# Designing a minibinder for SoxY

The target is the thiosulfate oxidation carrier protein SoxY from Bradyrhizobium.

Target sequence: MMRIIEGAPMQSISRREVLSLAAQLTALAAAGTLTPAHSAPVEAAAEMAKFTANAVPETGRITIDLPEIAENGNAISLAVDIDHPMTPESHVVEALVVAEANPWPRVARFHFTPMSGRAMVATRIRLAGTQTVHVLAKTSDKRILIAQRQVKVTIGGCGG

Starting binder: EKEIDYDKDGGGENAEEFIKRLKELKVIIKKKDFKEFIEKIPKKNKPPGGKFKIIAAEPLRPLEKKKKRKYLQVQLVYEEDGETTIFPFLIRV

Folding the sequences together gives this model.
């Protein structure tokens, strides 16, 4: 699908330029041995930025129960517990689990209400390989909470 | 009040509307009513890519003030496009 005008296939050049801009932004942040994986670290960062909406995330209130080493990336146990009231006046509304090296970095989303009782969930997730897993949570008064855990994955789960 | 049709336009918007109804629950569902609550979800509007999964958890007590009531947190789970969506909520047993 082409609405070219500026020379050769604008679509392919634009895509390359977008990737170059993303690499520059991540290089400024990392400065180190950034491995621009097949996964989309830029997409993961964009999803987290969208969820955070310019708020400064707070640490220390989310407990992530995730193994340090997962032998099978297709079925990794995850438990998330968020230390916050769950009343109509003050509660956790939503949480997002981002796997920064997965092809689809949004791996789970939790929707809470005061009728959830406690802001905790247990589930299974897929991780494509060794990476950092991020958990973000949003409260009813618009605060953002964050935590991270590194997981080593022996056999990756997302691509076969 | 009106039932939501979940099956039209690819499931995604309809699934979000179902999720919105769950978020608007103001009364804890009794265990005996839970099966009927699930069965009232329109059969052709099941969330795509998954089944509702109930994960039993230990009963939660509301702030130690109602010791005689027992609650079970259940999780409604569905999957779409590699993303798992979960709604935890209490039922009364």
């Amino acid at each position: 699908m082409m609405r070219i005008i500026e020379g050769a296939p604008m679509q392919s050049i634009s895509r390359r330029e977008v990737l170059s801009l993303a690499a520059q932004l991540t290089a400024l942040a990392a400065a180190g041995t950034l491995t621009p994986a097949h996964s989309a670290p830029v997409e993961a960062a964009a999803e987290m930025a969208k969820f955070t909406a310019n708020a400064v995330p707070e640490t220390g209130r989310i407990t992530i129960d995730l193994p340090e080493i997962a032998e099978n990336g297709n079925a990794i146990s995850l438990a998330v517990d968020i230390d916050h009231p769950m009343t109509p006046e003050s509660h956790v509304v939503e949480a997002l689990v981002v796997a920064e090296a997965n092809p689809w970095p949004r791996v789970a989303r939790f929707h809470f209400t005061p009728m959830s009782g406690r802001a905790m969930v247990a589930t299974r997730i897929r991780l494509a390989g060794t990476q950092t897993v991020h958990v973000l949570a949003k409260t009813s008064d618009k605060r953002i909470l964050i935590a991270q855990r590194q997981v080593k994955v022996t056999i990756g789960g997302c691509g076969g | 009040e009106k039932e939501i049709d979940y099956d039209k336009d690819g499931g995604g918007e309809n699934a979000e509307e179902f999720i919105k109804r769950l978020k608007e629950l103001k009364v804890i569902i009794k265990k005996k009513d839970f099966k009927e609550f699930i069965e009232k979800i329109p059969k052709k509007n099941k969330p795509p890519g998954g089944k509702f999964k109930i994960i039993a958890a230990e009963p939660l007590r509301p702030l130690e003030k109602k010791k005689k009531r027992k609650y079970l947190q259940v999780q409604l789970v569905y999957e779409e496009d590699g993303e798992t969506t979960i709604f935890p909520f209490l039922i009364r047993v």

All structures and effects on binding described here come from computation, not from experiment.

## The binder's second and third strands

Step 1. What does T85R+F87Y+P88L do to the starting binder?

Result: A large predicted loss. All three positions lie on strand 3, which pairs with a target strand. Originally, T85 grazes target R109 and H111, F87 rests on H111, and P88 fits against target F112 and V121. Larger side chains may crowd this seam, but the variant cannot be placed reliably, so its contacts are unknown.

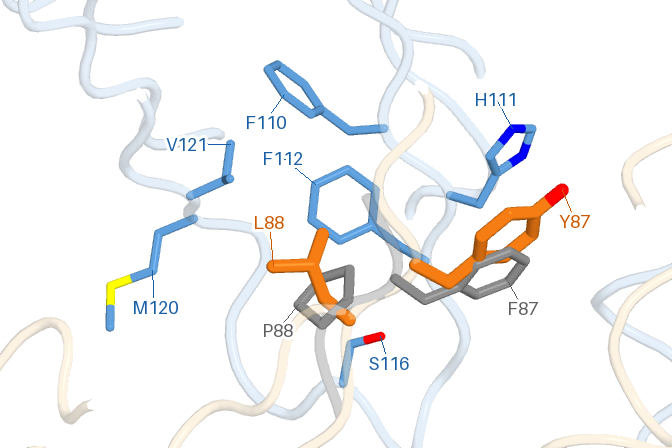
P88L and F87Y near target H111, F112 and V121, with old side chains gray, new ones orange and target residues blue. Throughout, dashed lines are the polar contacts of just the one model drawn; the description keeps to bonds found in a majority of the models.

Step 2. How does L22F+Q75Y+P88R+F89L fare?

Result: The modelled interface deteriorates sharply. The mutations replace Q75, which hydrogen-bonds to the backbone of target A122, and put a long, charged arginine at P88's hydrophobic site. Either could be disruptive, whereas L22 and F89 have little or no contact to lose. Again, no dependable pose emerges.

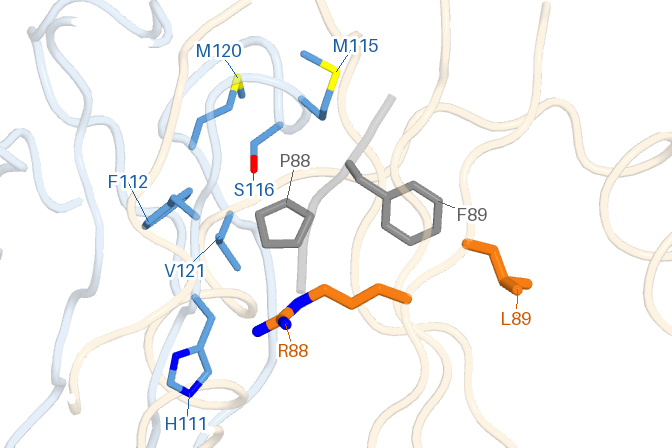
P88R and F89L, overlaid on the earlier pose, beside target F112, M115, S116 and V121.

Step 3. What happens with Q73R+E80K, both on strand 2?

Result: A predicted gain, making this the incumbent, the design that subsequent mutations build on. Q73 only brushes target S116, R118 and M120. In a shifted pose, R73 hydrogen-bonds to the S116 backbone and lies against M120, which plausibly outweighs sitting near the positive R118. Position 80 makes no lasting contact either way, though its contribution cannot be separated.

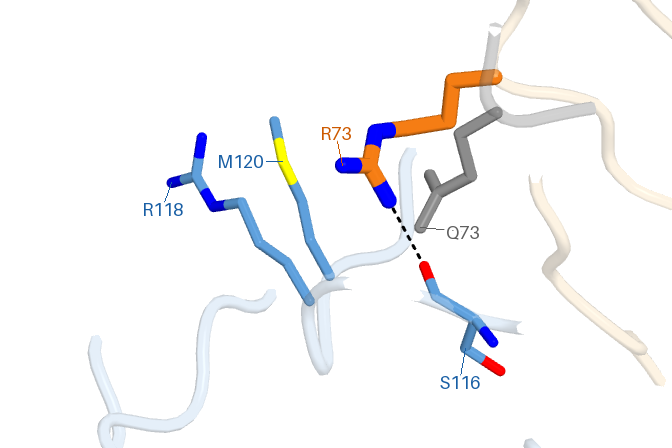
Q73R beside target S116, R118 and M120.

Step 4. How does E58S+R73K+E83D+F87W compare with the incumbent?

Result: It is inferior by the score. The pose moves, and K73 bonds to the backbones of target S116, R118 and M120, while S58 gives up a faint contact. D83 keeps the salt bridges to target R106 and R109 but no longer lies along R106; W87 still meets target H111. The shorter acid's lost packing is one possible cause.

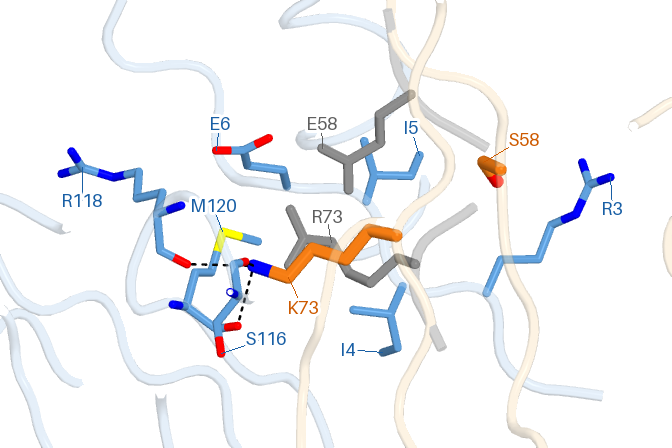
R73K and E58S near target S116, R118 and M120, with the old binder overlaid on the new pose.

Step 5. What follows from F37D+Q75W+E83D+F87L?

Result: The set is predicted to diminish binding greatly. In the incumbent, F37 on helix 2 touches target M115, Q75 meets target V121 and A122, E83 pairs with target R106 and R109, and F87 covers target H111. All these sites change together and no reliable pose results, so the cause stays open.

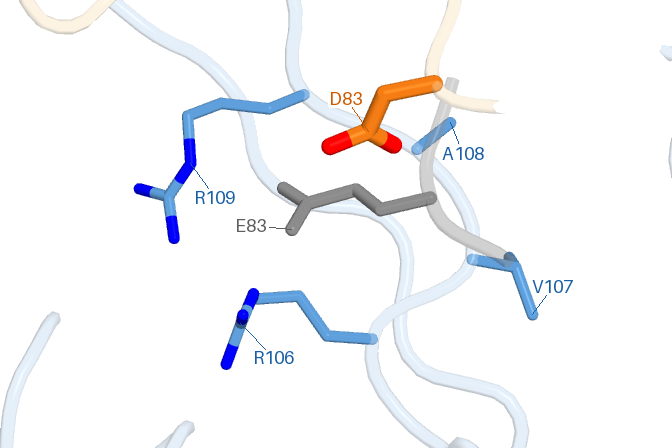
E83D, overlaid on the earlier pose, near target R106 and R109.

## Around target F112 and M115

Step 6. What is the effect of F52N+P62I+P88A+L90N?

Result: A large predicted loss. Positions 52 and 62 make no stable target contact. As the pose shifts, A88 retains target F112 and adds a backbone bond to target H111, but loses target V121. N90 keeps leucine's backbone bond to target M115 while trading its packing on S116 and G117 for a hydrogen bond to S116. The added bonds may not repay the lost nonpolar contact.

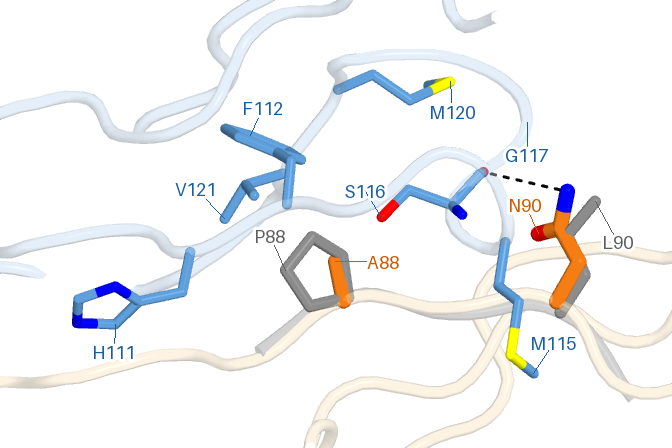
P88A and L90N among target F112, M115, S116, G117 and V121.

Step 7. How does K44Q+L90N perform?

Result: The modelled interface deteriorates. Position 44, on helix 2, has no settled partner. N90 moves its backbone pairing from target M115 to S116 and reaches target R118 and M120, while binder R73 loses its hold on S116 and M120. The cost may come from this rearrangement more than from asparagine itself.

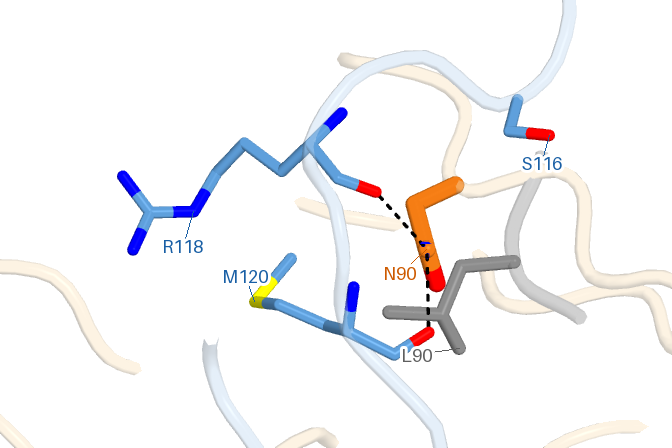
L90N near target S116, R118 and M120, with the old binder superimposed on the new pose.

## Along target R106 to H111

Step 8. What does K44Q+P47A+F87I do?

Result: It is predicted to diminish binding. Positions 44 and 47 do not engage the target. I87 only grazes target H111, where the F87 ring had rested, and binder P42 now touches that histidine. Reduced contact between position 87 and H111 is a plausible explanation.

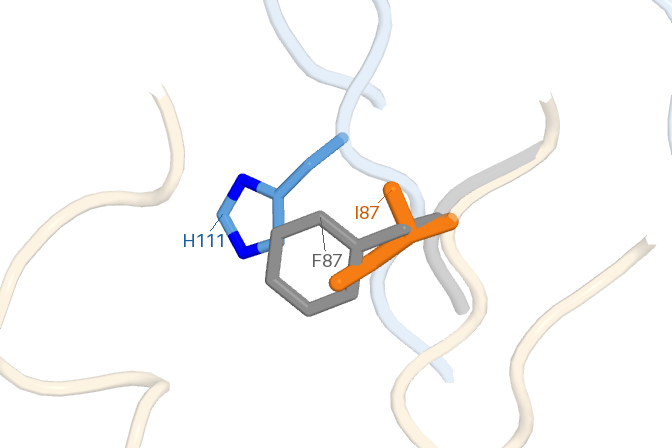
F87I beside target H111.

Step 9. What does K44Q+P47A+T85N+F87I do?

Result: It is predicted to boost binding, and all four mutations join the incumbent. Only T85N distinguishes this variant from step 8, so it earns the credit in this background. Where threonine skims the surface, N85 hydrogen-bonds to target H111, probably because its amide reaches farther. I87 now sits against H111 too, and binder E83 adds packing with target R109.

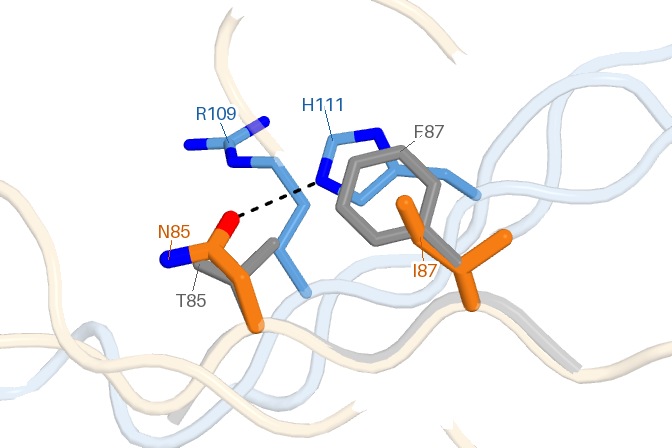
T85N and F87I beside target R109 and H111.

Step 10. Where does R73Y+Y78A+E83P+N85H lead?

Result: To a large predicted loss. H85 still bonds to target H111 in the shifted pose, but A78 loses the tyrosine's bond to it. Y73 gives up the bond to target S116, and uncharged P83 cannot form salt bridges with target R106 and R109. Together, these polar losses probably account for the decline.

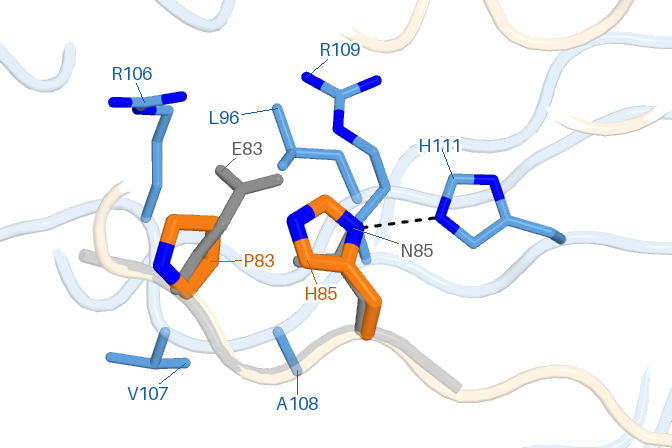
E83P and N85H near target R106, A108, R109 and H111.

## Opposite target F112 and V121

Step 11. How does I54F+P88A+R92Y fare?

Result: It is far inferior by the score. Positions 54 and 92 have no regular target partner before or after. A88 again exchanges contact with target V121 for a backbone bond to target H111, and binder R73 loses its bond to target S116. Both losses may contribute.

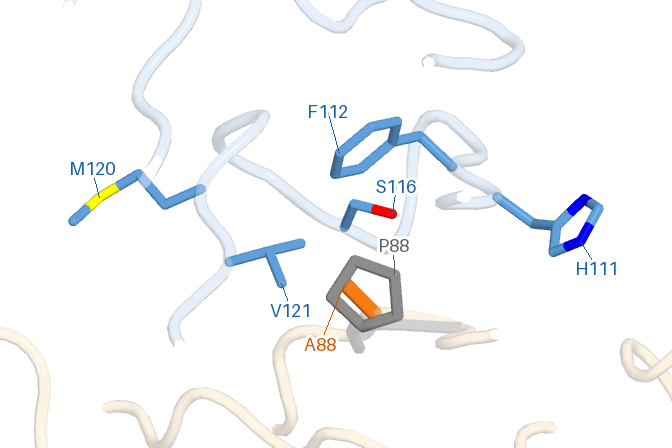
P88A near target H111, F112, S116 and V121.

Step 12. What about P59I+P88A?

Result: A predicted loss. Loop position 59 does not engage the target, and A88 makes the same exchange as before. This suggests that proline's ring fills the space beside target V121 better than a methyl group, although replacing either proline could also loosen the binder's backbone.

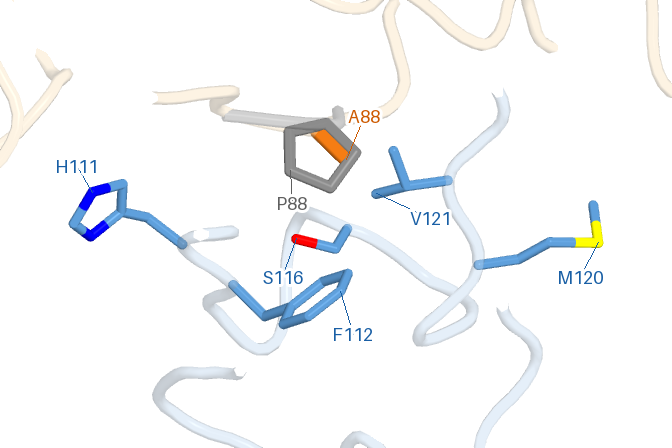
P88A facing target F112 and V121.

## Helix 2 and strand 3

Step 13. What comes of R21E+F37Q+L90N?

Result: The modelled interface improves, and this variant becomes the incumbent. Position 21, on helix 1, has no target partner. Q37 gives up phenylalanine's contact with target M115, but the pose shifts and binder I41 takes over. N90 sheds leucine's packing yet, unlike in step 7, stays paired with the M115 backbone. Binder D7 gains a salt bridge to target R124, and R73 a bond to the backbone of target R118. The benefit seems to lie in the new seating, with no single mutation shown to be responsible.

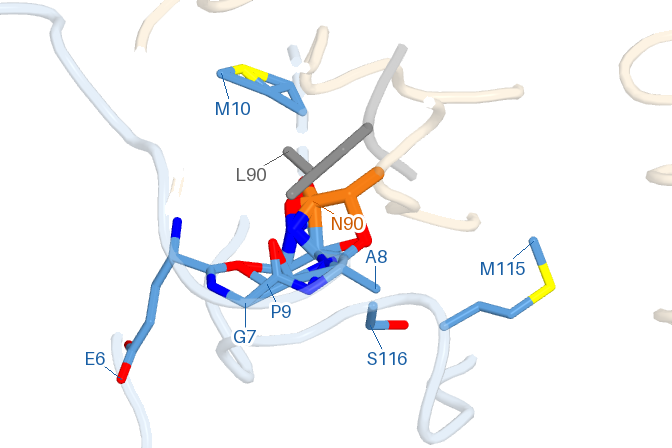
L90N near target M115 and S116, with the old binder overlaid on the new pose.

Step 14. How does I55T+A57E+I86V+N90R compare?

Result: It is predicted to diminish binding substantially. Positions 55 and 57 make no stable contact. V86 retains the strand pairing but, one carbon shorter, no longer reaches target T123. R90 adds packing on target S116 and G117, yet the pose moves, separating binder D7 from target R124 and breaking binder D81's bond to target R106. These losses may outweigh the addition.

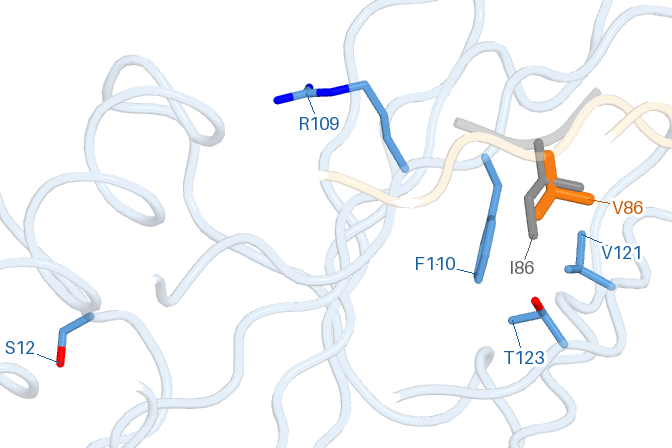
I86V among target F110, V121 and T123.

Step 15. What is the effect of I41L+P59I?

Result: A large predicted loss. Position 59 remains unengaged, while L41 loses isoleucine's contact with target M115. Binder K40 meets M115 instead, binder P42 reaches target T113, and the D7 bridge to target R124 disappears. Leucine and isoleucine are equal in size, so branching may matter, though the loop mutation could contribute.

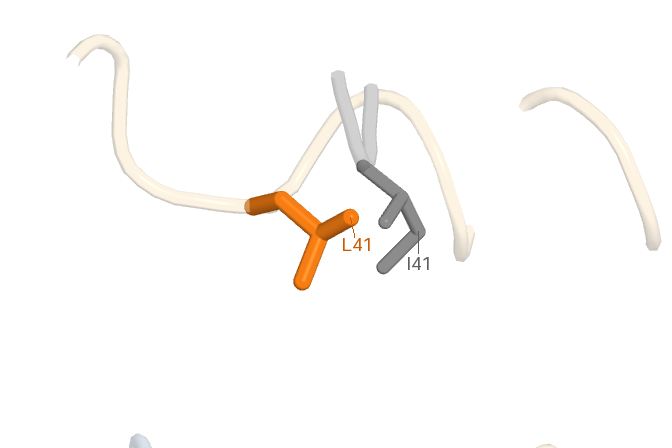
I41L, with the old binder overlaid on the new pose and no target residue near enough to draw.

Step 16. What happens with I41L+P88A?

Result: The modelled interface deteriorates markedly. L41 scarcely reaches target M115, and A88 loses target V121, which binder Q75 now touches. The pose shifts and the D7 bridge to target R124 breaks again. Small changes in hydrophobic shape appear able to unseat contacts elsewhere.

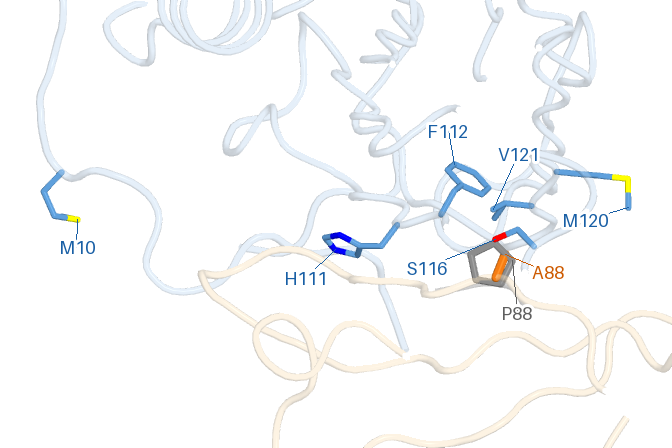
P88A beside target H111, F112, S116 and V121.

## The whole interface

The best design comes from step 13 and is far superior to the start by the score, with a confidently predicted interface. It carries R21E+F37Q+K44Q+P47A+Q73R+E80K+T85N+F87I+L90N.

Final binder: EKEIDYDKDGGGENAEEFIKELKELKVIIKKKDFKEQIEKIPKQNKAPGGKFKIIAAEPLRPLEKKKKRKYLRVQLVYEKDGETNIIPFNIRV

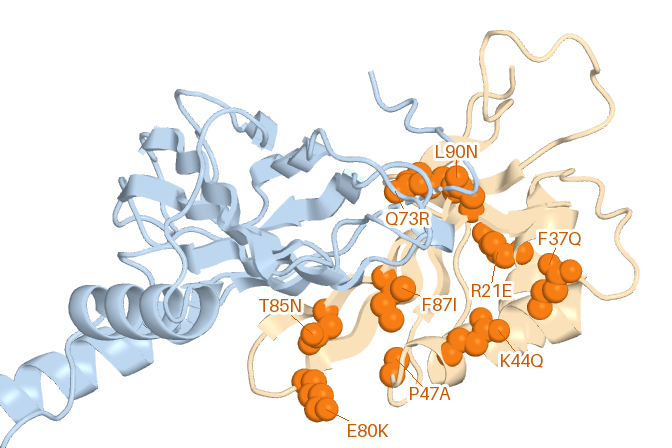
The final complex, with the target pale blue, the binder pale orange and side chains that differ from the start as orange spheres.

The predictions favor a binder that pairs backbone to backbone with SoxY: T84 with target V107 and R109, I86 with target R109 and H111, and position 90 with target M115. They also favor closely fitting hydrophobic side chains: I86 against target F110, V121 and T123, P88 against target F112 and V121, and I41 against target M115.

Around these, the favored polar side chains have enough reach to meet their partners. The acids E83 and D7 engage target R106, R109 and R124. N85 bonds to target H111 with a nonpolar residue at 87 alongside, while R73 and Q75 bond to the target backbone between S116 and A122.

The predictions argue against replacing P88, shortening E83 or I86, removing the charge at 83, or swapping I41 for leucine, although each was tried only alongside other mutations. Asparagine at 90 and isoleucine at 87 appear in both predicted gains and losses, so they are best judged together with their neighbors and the resulting pose.